Substitutions in a nanobody against a Microbacterium transcriptional regulator

The target is the anaerobic benzoate catabolism transcriptional regulator from Microbacterium, possibly a single domain of it.

Target sequence: MVDTERSSALAHVIKTFRTEHVKMSRKELAKRSGVNESTIQKIEDGRSPNPGIFTIAAIAVELGLDVTDLLRRRTGPLRPQSLPRPAAPKSADDS

Starting nanobody, numbered sequentially like the target: QVQLQESGGGLVQAGGSLRLSCAASGNTSSIRMMGWYRQAPGKEREFVAAILKDGRINYADSVKGRFTISRDNAKNTVYLQMNSLKPEDTAVYYCASNGDSYWGQGTQVTVSS

The two are predicted to dock like this:
């Protein structure tokens, strides 16, 4: 349970989508986004938990992620509504 | 805001085929990725397939070669063609967009042996 909530952190979402859902190397993401590979690595390792808006937007575009959702993950605590697993369709947004 | 509507689920015999659809509405110009996830009873949700705005496609290893994702940009709809279905493909299938940011309500797929 605790590990699931930690998996919603910015670092985990970016790394998971890059490696498992998009299957893009860190080097290729750097090339496409214009964000330095070392910066991407720090974000994915949790060493840069609050990257700037332009960095986030550049990464989101290349990974097909929502910019606003990633911005919300930067410095907040683990969010109970982060959805690495699909919720039952009872959320207010789906109702 | 993006709304997603899945359709096409049902009961099918092992070895059979089924095609799922996911129609997107609302702010569809903001969509950068659409994909499919599934959740079987008692199991964690798993990634199935995704198609990015630039046309790149990825599959989970468990469905590669059997499932095909495609997109109709004019209709803002993605499809999941599921062939050679196995009982372990039984799950609720969810459409998602922009990673895991927007979700449909899910459609049940049941594969009988």
């Amino acid at each position: 349970m605790v590990d699931t909530e930690r998996s919603s952190a910015l670092a985990h979402v970016i790394k998971t989508f890059r490696t498992e859902h998009v299957k893009m190397s860190r080097k290729e993401l750097a090339k496409r986004s214009g964000v330095n590979e070392s910066t991407i690595q720090k974000i994915e390792d949790g060493r840069s938990p609050n990257p700037g808006i332009f960095t986030i937007a550049a990464i989101a575009v290349e990974l097909g992620l929502d910019v606003t959702d990633l911005l919300r993950r930067r410095t907040g605590p683990l969010r109970p509504q982060s959805l690495p697993r699909p919720a039952a369709p009872k959320s207010a947004d789906d109702s | 805001q993006v709304q997603l509507q899945e359709s096409g689920g049902g009961l099918v015999q092992a070895g059979g085929s089924l095609r799922l659809s996911c129609a997107a509405s609302g702010n569809t110009s903001s969509i950068r990725m659409m994909g499919w996830y599934r959740q079987a009873p008692g199991k964690e949700r798993e990634f199935v397939a995704a198609i990015l705005k630039d046309g790149r496609i990825n599959y989970a290893d468990s469905v590669k070669g059997r499932f095909t994702i495609s997109r109709d940009n004019a209709k803002n709809t993605v499809y999941l063609q599921m062939n050679s279905l196995k009982p372990e493909d039984t799950a609720v299938y969810y459409c998602a967009s922009n990673g895991d940011s927007y979700w449909g309500q899910g459609t049940q797929v049941t594969v009988s042996s």

All structures and binding effects here are computed estimates that experiments would need to confirm.

The first mutant is Arg32Trp/Asp100Phe. The binder's Arg32, in CDR1, packs against target Val61 and Gly64 and hydrogen-bonds to the Leu65 backbone. Its Asp100, in CDR3, touches target Phe17 and forms a salt bridge with Arg73, near the like-charged Asp69. The predicted binding call is a loss. No reliable pose emerges, so neither bulky ring can be singled out, and the starting design remains the parent sequence.

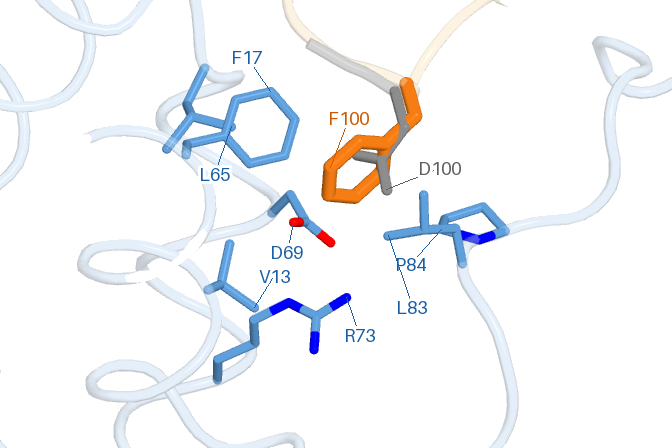
Asp100Phe near target Phe17, Asp69 and Arg73, with the old side chain gray, the new one orange and target residues blue. Each close-up shows one of several predicted models, with close polar atoms joined by dashes; only those that persist from model to model count as bonds in the text.

Next comes Leu52Pro/Asn98Phe/Gly99His/Asp100Asn. In CDR2, Leu52 touches target Val22. In CDR3, Asn98 rests on target Asp66, Gly99 makes a backbone hydrogen bond with target Gly64, and Asp100 pairs with target Arg73. Predicted binding is weakened relative to the parent sequence. The complex cannot be placed with confidence, and four simultaneous substitutions obscure the cause.

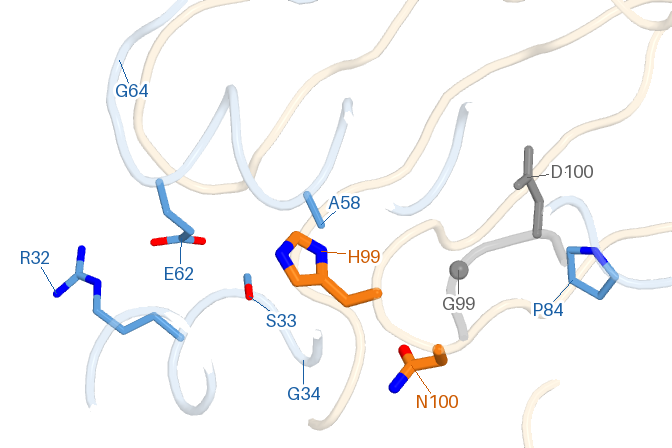
Gly99His and Asp100Asn, with target Arg32, Glu62 and Gly64.

Arg56Asp/Asp100Glu lengthens the CDR3 acid and reverses a CDR2 charge. The binder's Arg56 hydrogen-bonds to the backbone of target Glu62 and lies near the target's own Arg32. Under this pair, the interface is expected to become weaker. There is no dependable pose, but aspartate cannot donate arginine's hydrogen bond, which may outweigh any relief from repulsion.

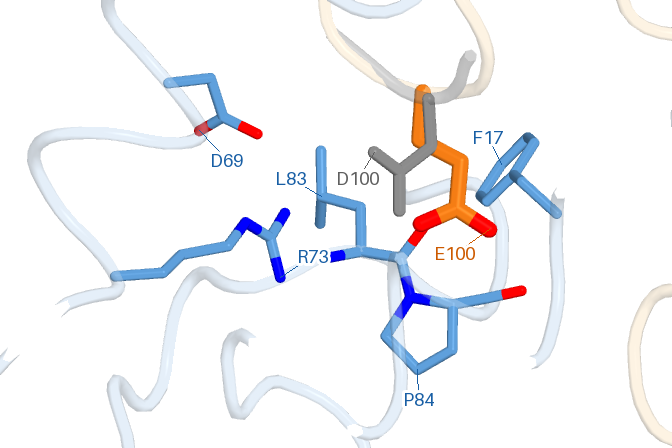
Asp100Glu laid onto the parent pose, near target Phe17, Asp69 and Arg73.

Leu52Glu/Asn98His replaces the binder residues touching target Val22 and Asp66, respectively. The computed call is a loss. The binding mode is unresolved, though placing a charge against a hydrophobic valine is plausibly costly.

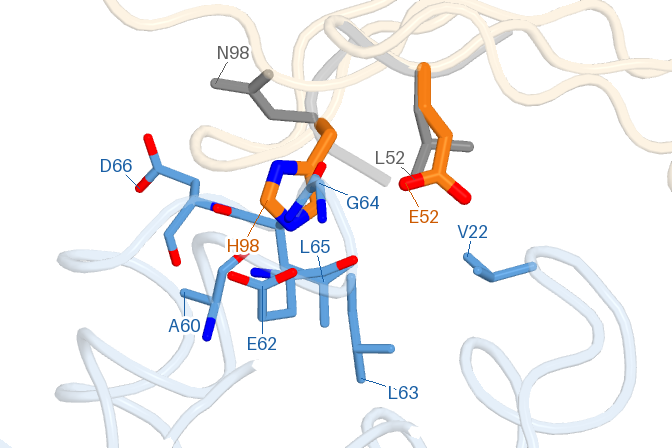
Leu52Glu and Asn98His laid onto the parent pose, near target Val22, Leu63 and Asp66.

Arg56Met/Asn58His alters the binder's link to the target Glu62 backbone, along with Asn58, which packs along target residues 21 to 23 and hydrogen-bonds to the His21 and Val22 backbone. Binding is predicted to weaken relative to the parent sequence. No trustworthy pose is found, and the larger histidine may fit poorly so close to the target's main chain.

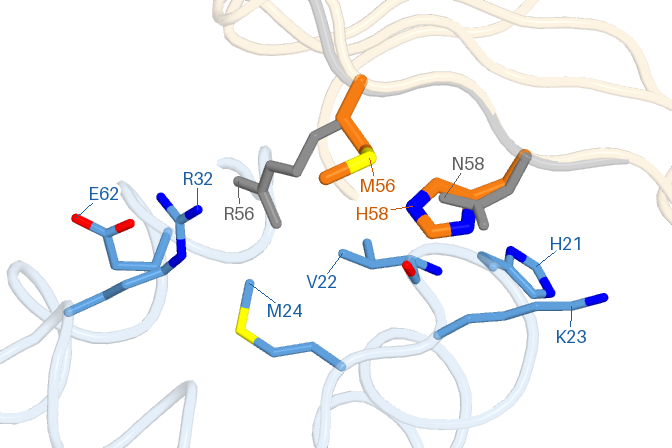
Arg56Met and Asn58His laid onto the parent pose, near target His21, Val22 and Glu62.

Arg32Thr/Met33Ser shortens two CDR1 residues, the arginine that reaches target Val61, Gly64 and Leu65 and the methionine that touches target Phe17 and Gly64. Under these substitutions, the modelled interface becomes stronger, and the mutant becomes the parent sequence. The pose shifts. Thr32 hydrogen-bonds to the backbone of target Gly64 and Leu65, and Ser33 to that of Gly64. Binder Asn98 gains a hydrogen bond to target Asp66, while Leu52 moves from target Val22 to Gly64. Glycine leaves the backbone exposed, so short hydroxyl side chains probably suit this loop by bonding at close range.

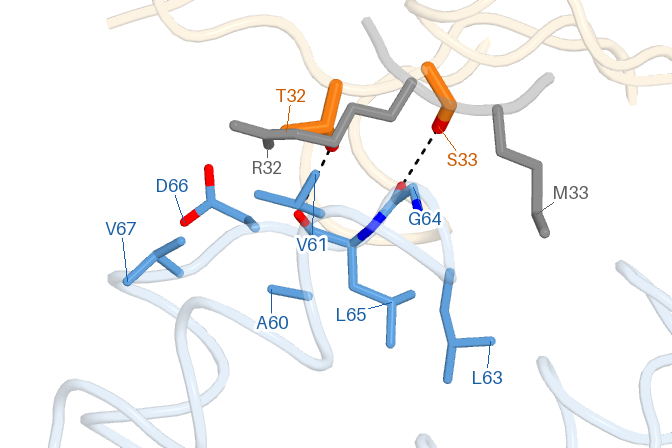
Arg32Thr and Met33Ser beside target Val61, Gly64 and Leu65.

In Thr28Val/Lys53Arg/Asp100Tyr/Ser101Arg, the first two binder positions have no persistent target contact. Asp100 now touches target Phe17 near Asp69, without its Arg73 salt bridge, and Ser101 touches target Asp66 and hydrogen-bonds to Asp69. The predicted call is a gain, and all four substitutions are carried forward. In a shifted pose, Tyr100 packs against target Val13, Phe17 and His21, Arg101 forms a salt bridge with Asp66 despite the nearby target Arg72, and Leu52 returns to Val22. Val28 and Arg53 still make no lasting contact. Covering a hydrophobic patch and complementing an acidic one likely both help, though neither is tested alone.

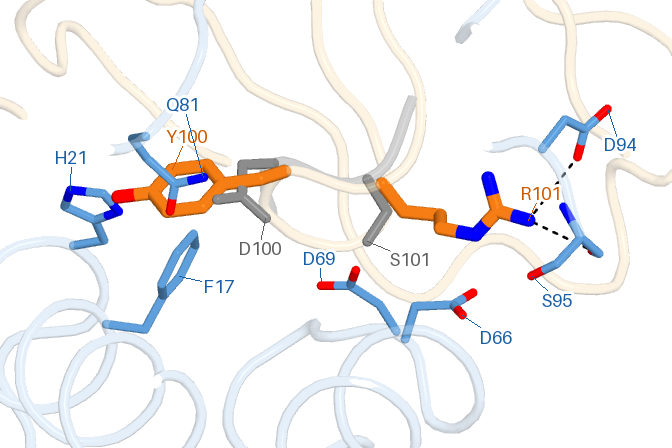
Asp100Tyr and Ser101Arg near target Phe17, His21, Asp66 and Asp69, with the old binder laid onto the new pose.

Arg56His/Asn58Ser returns to CDR2, where Arg56 now has a salt bridge and a backbone hydrogen bond with target Glu62 and leans on target Arg32, while Asn58 touches target His21. Predicted binding is essentially unchanged, so the parent sequence stays. His56 and Ser58 hydrogen-bond to the backbone of target Val22 and His21, respectively. These bonds, with less charge repulsion, may offset the lost Glu62 contacts.

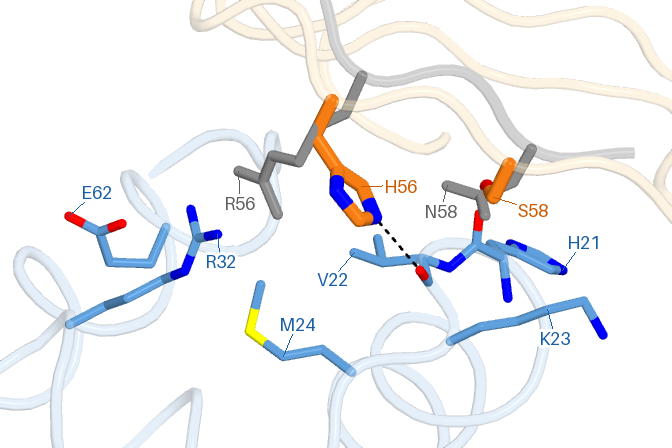
Arg56His and Asn58Ser near target His21, Val22, Arg32 and Glu62.

Thr32Val/Arg56Phe replaces the binder's polar links to the target Gly64 and Leu65 backbone and to Glu62. The interface is expected to become much weaker. Val32 still touches target Gly64 and Phe56 touches Val22, but neither makes a hydrogen bond, and the bond from binder Asn98 to target Asp66 also disappears. Valine is nearly threonine's shape, which suggests that the hydroxyl matters, although Phe56 may share the cost.

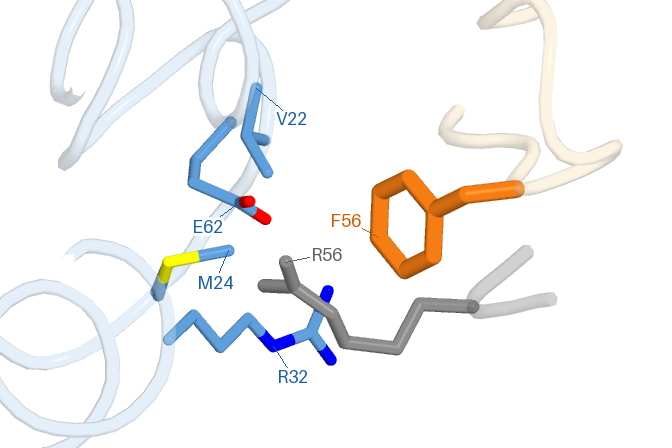
Arg56Phe near target Val22, Met24, Arg32 and Glu62.

Leu52Asn/Asn98Glu changes the leucine lying on target Val22 and Leu63 and the asparagine bonded to target Asp66. The computed call is a large loss. No credible pose results, but a polar group on a hydrophobic patch and an acid facing another acid are both likely liabilities.

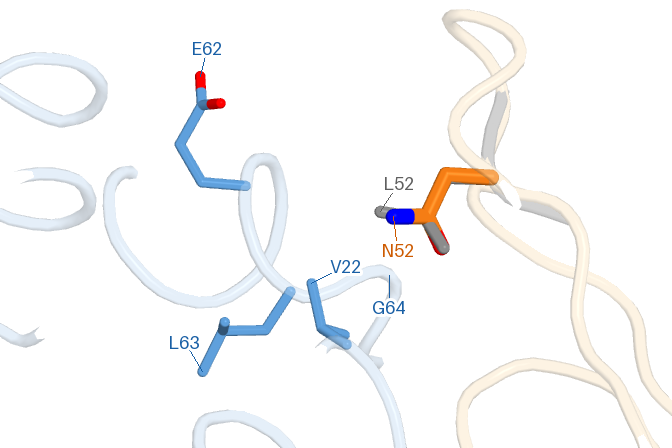
Leu52Asn laid onto the parent pose, near target Val22, Leu63 and Gly64.

Gly99Phe/Tyr100His changes the binder glycine bonded to the target Gly64 backbone and the tyrosine covering target Val13, Phe17 and His21. Predicted binding is greatly weakened relative to the parent sequence. The pose is uncertain. A side chain at 99 may obstruct the close approach of the backbones, and histidine offers less hydrophobic surface than tyrosine.

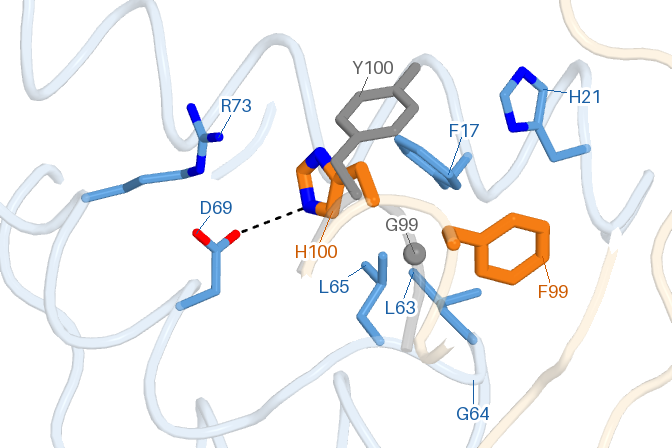
Gly99Phe and Tyr100His near target Phe17, His21 and Gly64.

Tyr100Val/Tyr102Phe alters that same tyrosine and a CDR3 neighbor that only grazes target Asp66 and Asp94. Under this pair, the modelled interface becomes far weaker. With no settled pose to inspect, one reasonable inference is that valine is too short to span the patch around target Phe17.

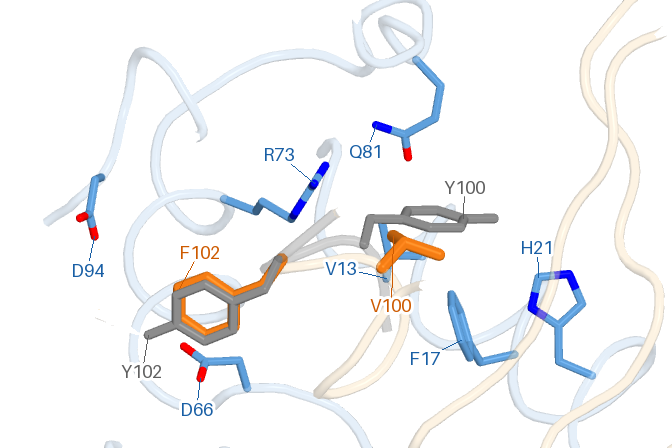
Tyr100Val and Tyr102Phe laid onto the parent pose, near target Val13, Phe17, His21 and Asp66.

Asp54Ala/Arg56Lys/Tyr100Thr/Tyr102Lys changes both tyrosines and two CDR2 charges. Binder Asp54 forms a salt bridge with target Arg32 but sits near Glu62, the partner of binder Arg56. The predicted call is a large loss. No reliable pose is available to separate the effects, though the ring at 100 is again missing.

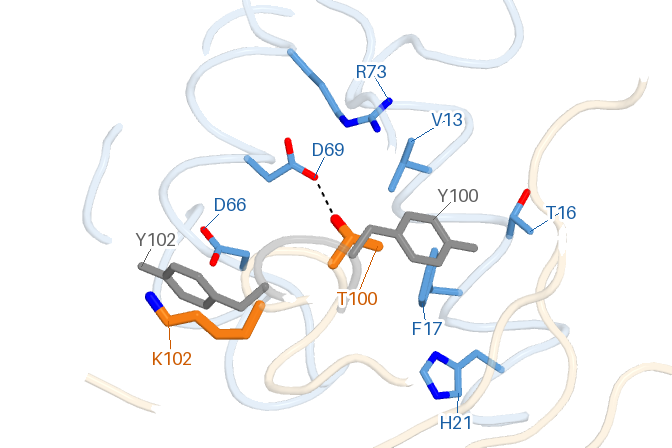
Tyr100Thr and Tyr102Lys, with target Val13, Phe17, His21 and Asp66.

Leu52Phe/Tyr100Ile exchanges the binder's contacts on target Val22 and Leu63 and on Val13, Phe17 and His21 for other hydrophobic groups. Binding is computed to be much weakened relative to the parent sequence. The pose shifts, and Phe52 adds target His21 and Gly64 to its contacts, but Ile100 reaches only Phe17 and binder Arg101 loses its salt bridge to target Asp66. Extra packing at 52 apparently does not compensate, and may itself displace the binder.

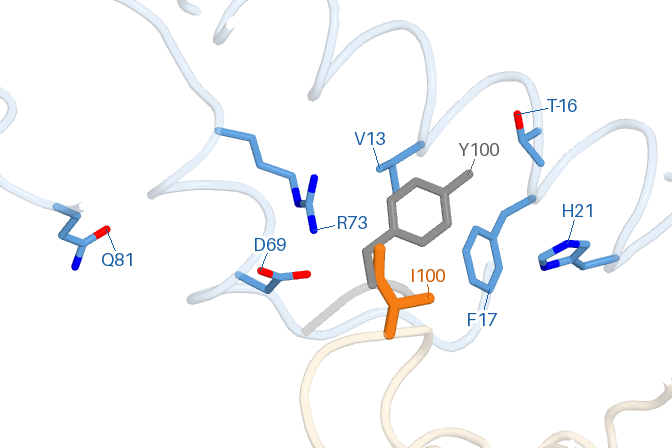
Tyr100Ile near target Val13, Phe17 and His21.

Asn98Gln/Arg101Ile changes the two binder residues that hold target Asp66, by a hydrogen bond and a salt bridge. The interface is expected to become far weaker. The model offers no firm pose, but isoleucine cannot pair with an acid, and the longer glutamine may misplace its amide.

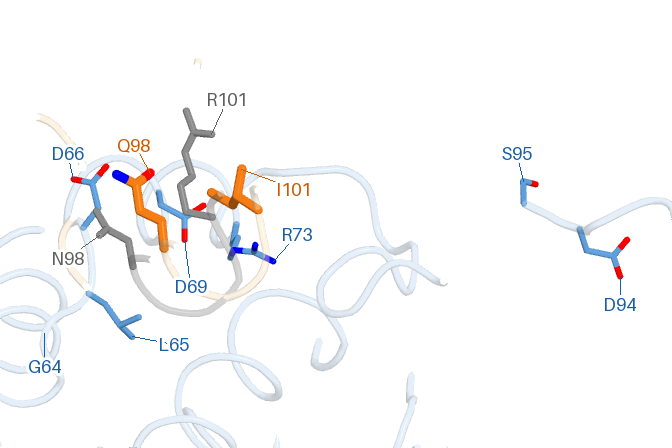
Asn98Gln and Arg101Ile, with target Gly64, Asp66 and Asp69.

Gly99Gln/Tyr100Trp enlarges the binder residues facing target Gly64 and the Phe17 patch. The predicted call is a large loss. The binder has no well-defined placement. Crowding at 99 could account for this, so tryptophan's own suitability remains open.

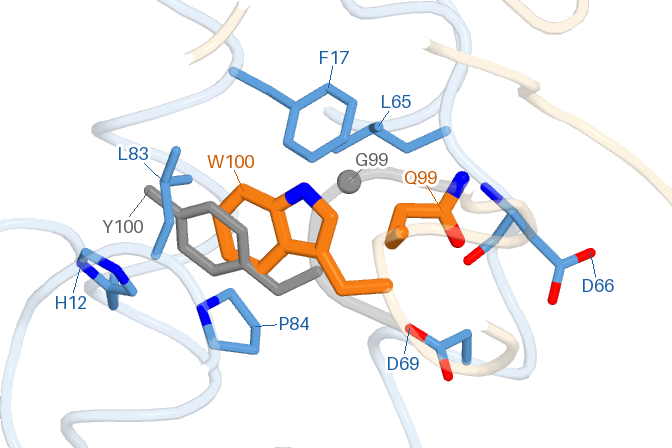
Gly99Gln and Tyr100Trp, with target Phe17, Leu65 and Asp66.

Asp54His/Asn58Gly replaces the binder acid lying between target Arg32 and Glu62 and the asparagine touching target His21. Predicted binding is improved relative to the parent sequence, and both substitutions are kept. His54 only brushes target Val61 and Glu62, and Gly58 hardly reaches His21, so their own contacts explain little. The pose shifts, however. Binder Arg56 stops packing on target Arg32, hydrogen-bonds to the Val22 and Lys23 backbone and forms a salt bridge with Glu28, while Leu52 adds target Gly64. The benefit probably comes from letting CDR2 resettle.

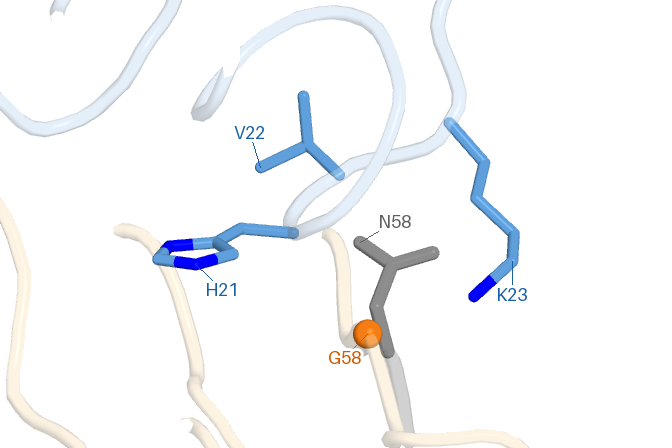
Asn58Gly beside target His21, Val22 and Lys23.

This mutant is the best design overall, with a confidently modelled interface and predicted binding far better than the start's. It carries Thr28Val/Arg32Thr/Met33Ser/Lys53Arg/Asp54His/Asn58Gly/Asp100Tyr/Ser101Arg.

Final sequence: QVQLQESGGGLVQAGGSLRLSCAASGNVSSITSMGWYRQAPGKEREFVAAILRHGRIGYADSVKGRFTISRDNAKNTVYLQMNSLKPEDTAVYYCASNGYRYWGQGTQVTVSS

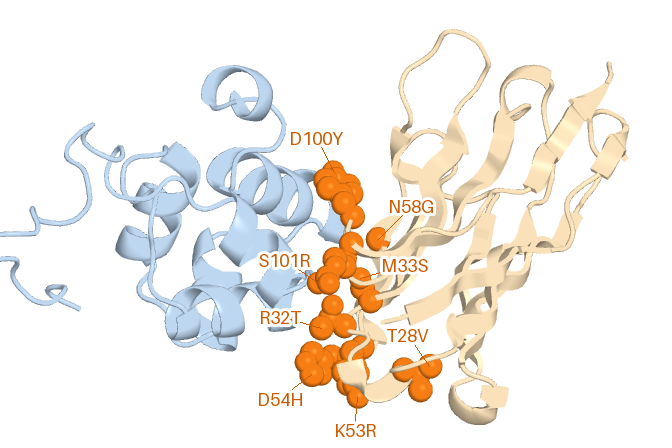
The final complex, with the target pale blue, the binder pale orange and side chains that differ from the start as orange spheres.

Although no substitution is tested alone, the predictions favor a close fit to the target's Gly64 to Asp66 loop. That means short hydroxyl side chains at binder positions 32 and 33, glycine at 99, and Asn98 and Arg101 to engage target Asp66. They favor tyrosine at 100 across target Val13, Phe17 and His21, and leucine at 52 on target Val22 and Leu63. Position 56 appears to suit a hydrogen-bond donor such as arginine, with a small residue at 58. The untested framework residues also take part, with Tyr37 and Phe47 on target His21, and Asp61 and the Tyr59 backbone on target Lys23.

The predictions argue against hydrophobic replacements at binder positions 32, 56 and 101, side chains at 99, smaller residues in place of Tyr100, polar groups at 52, and an acid facing target Asp66.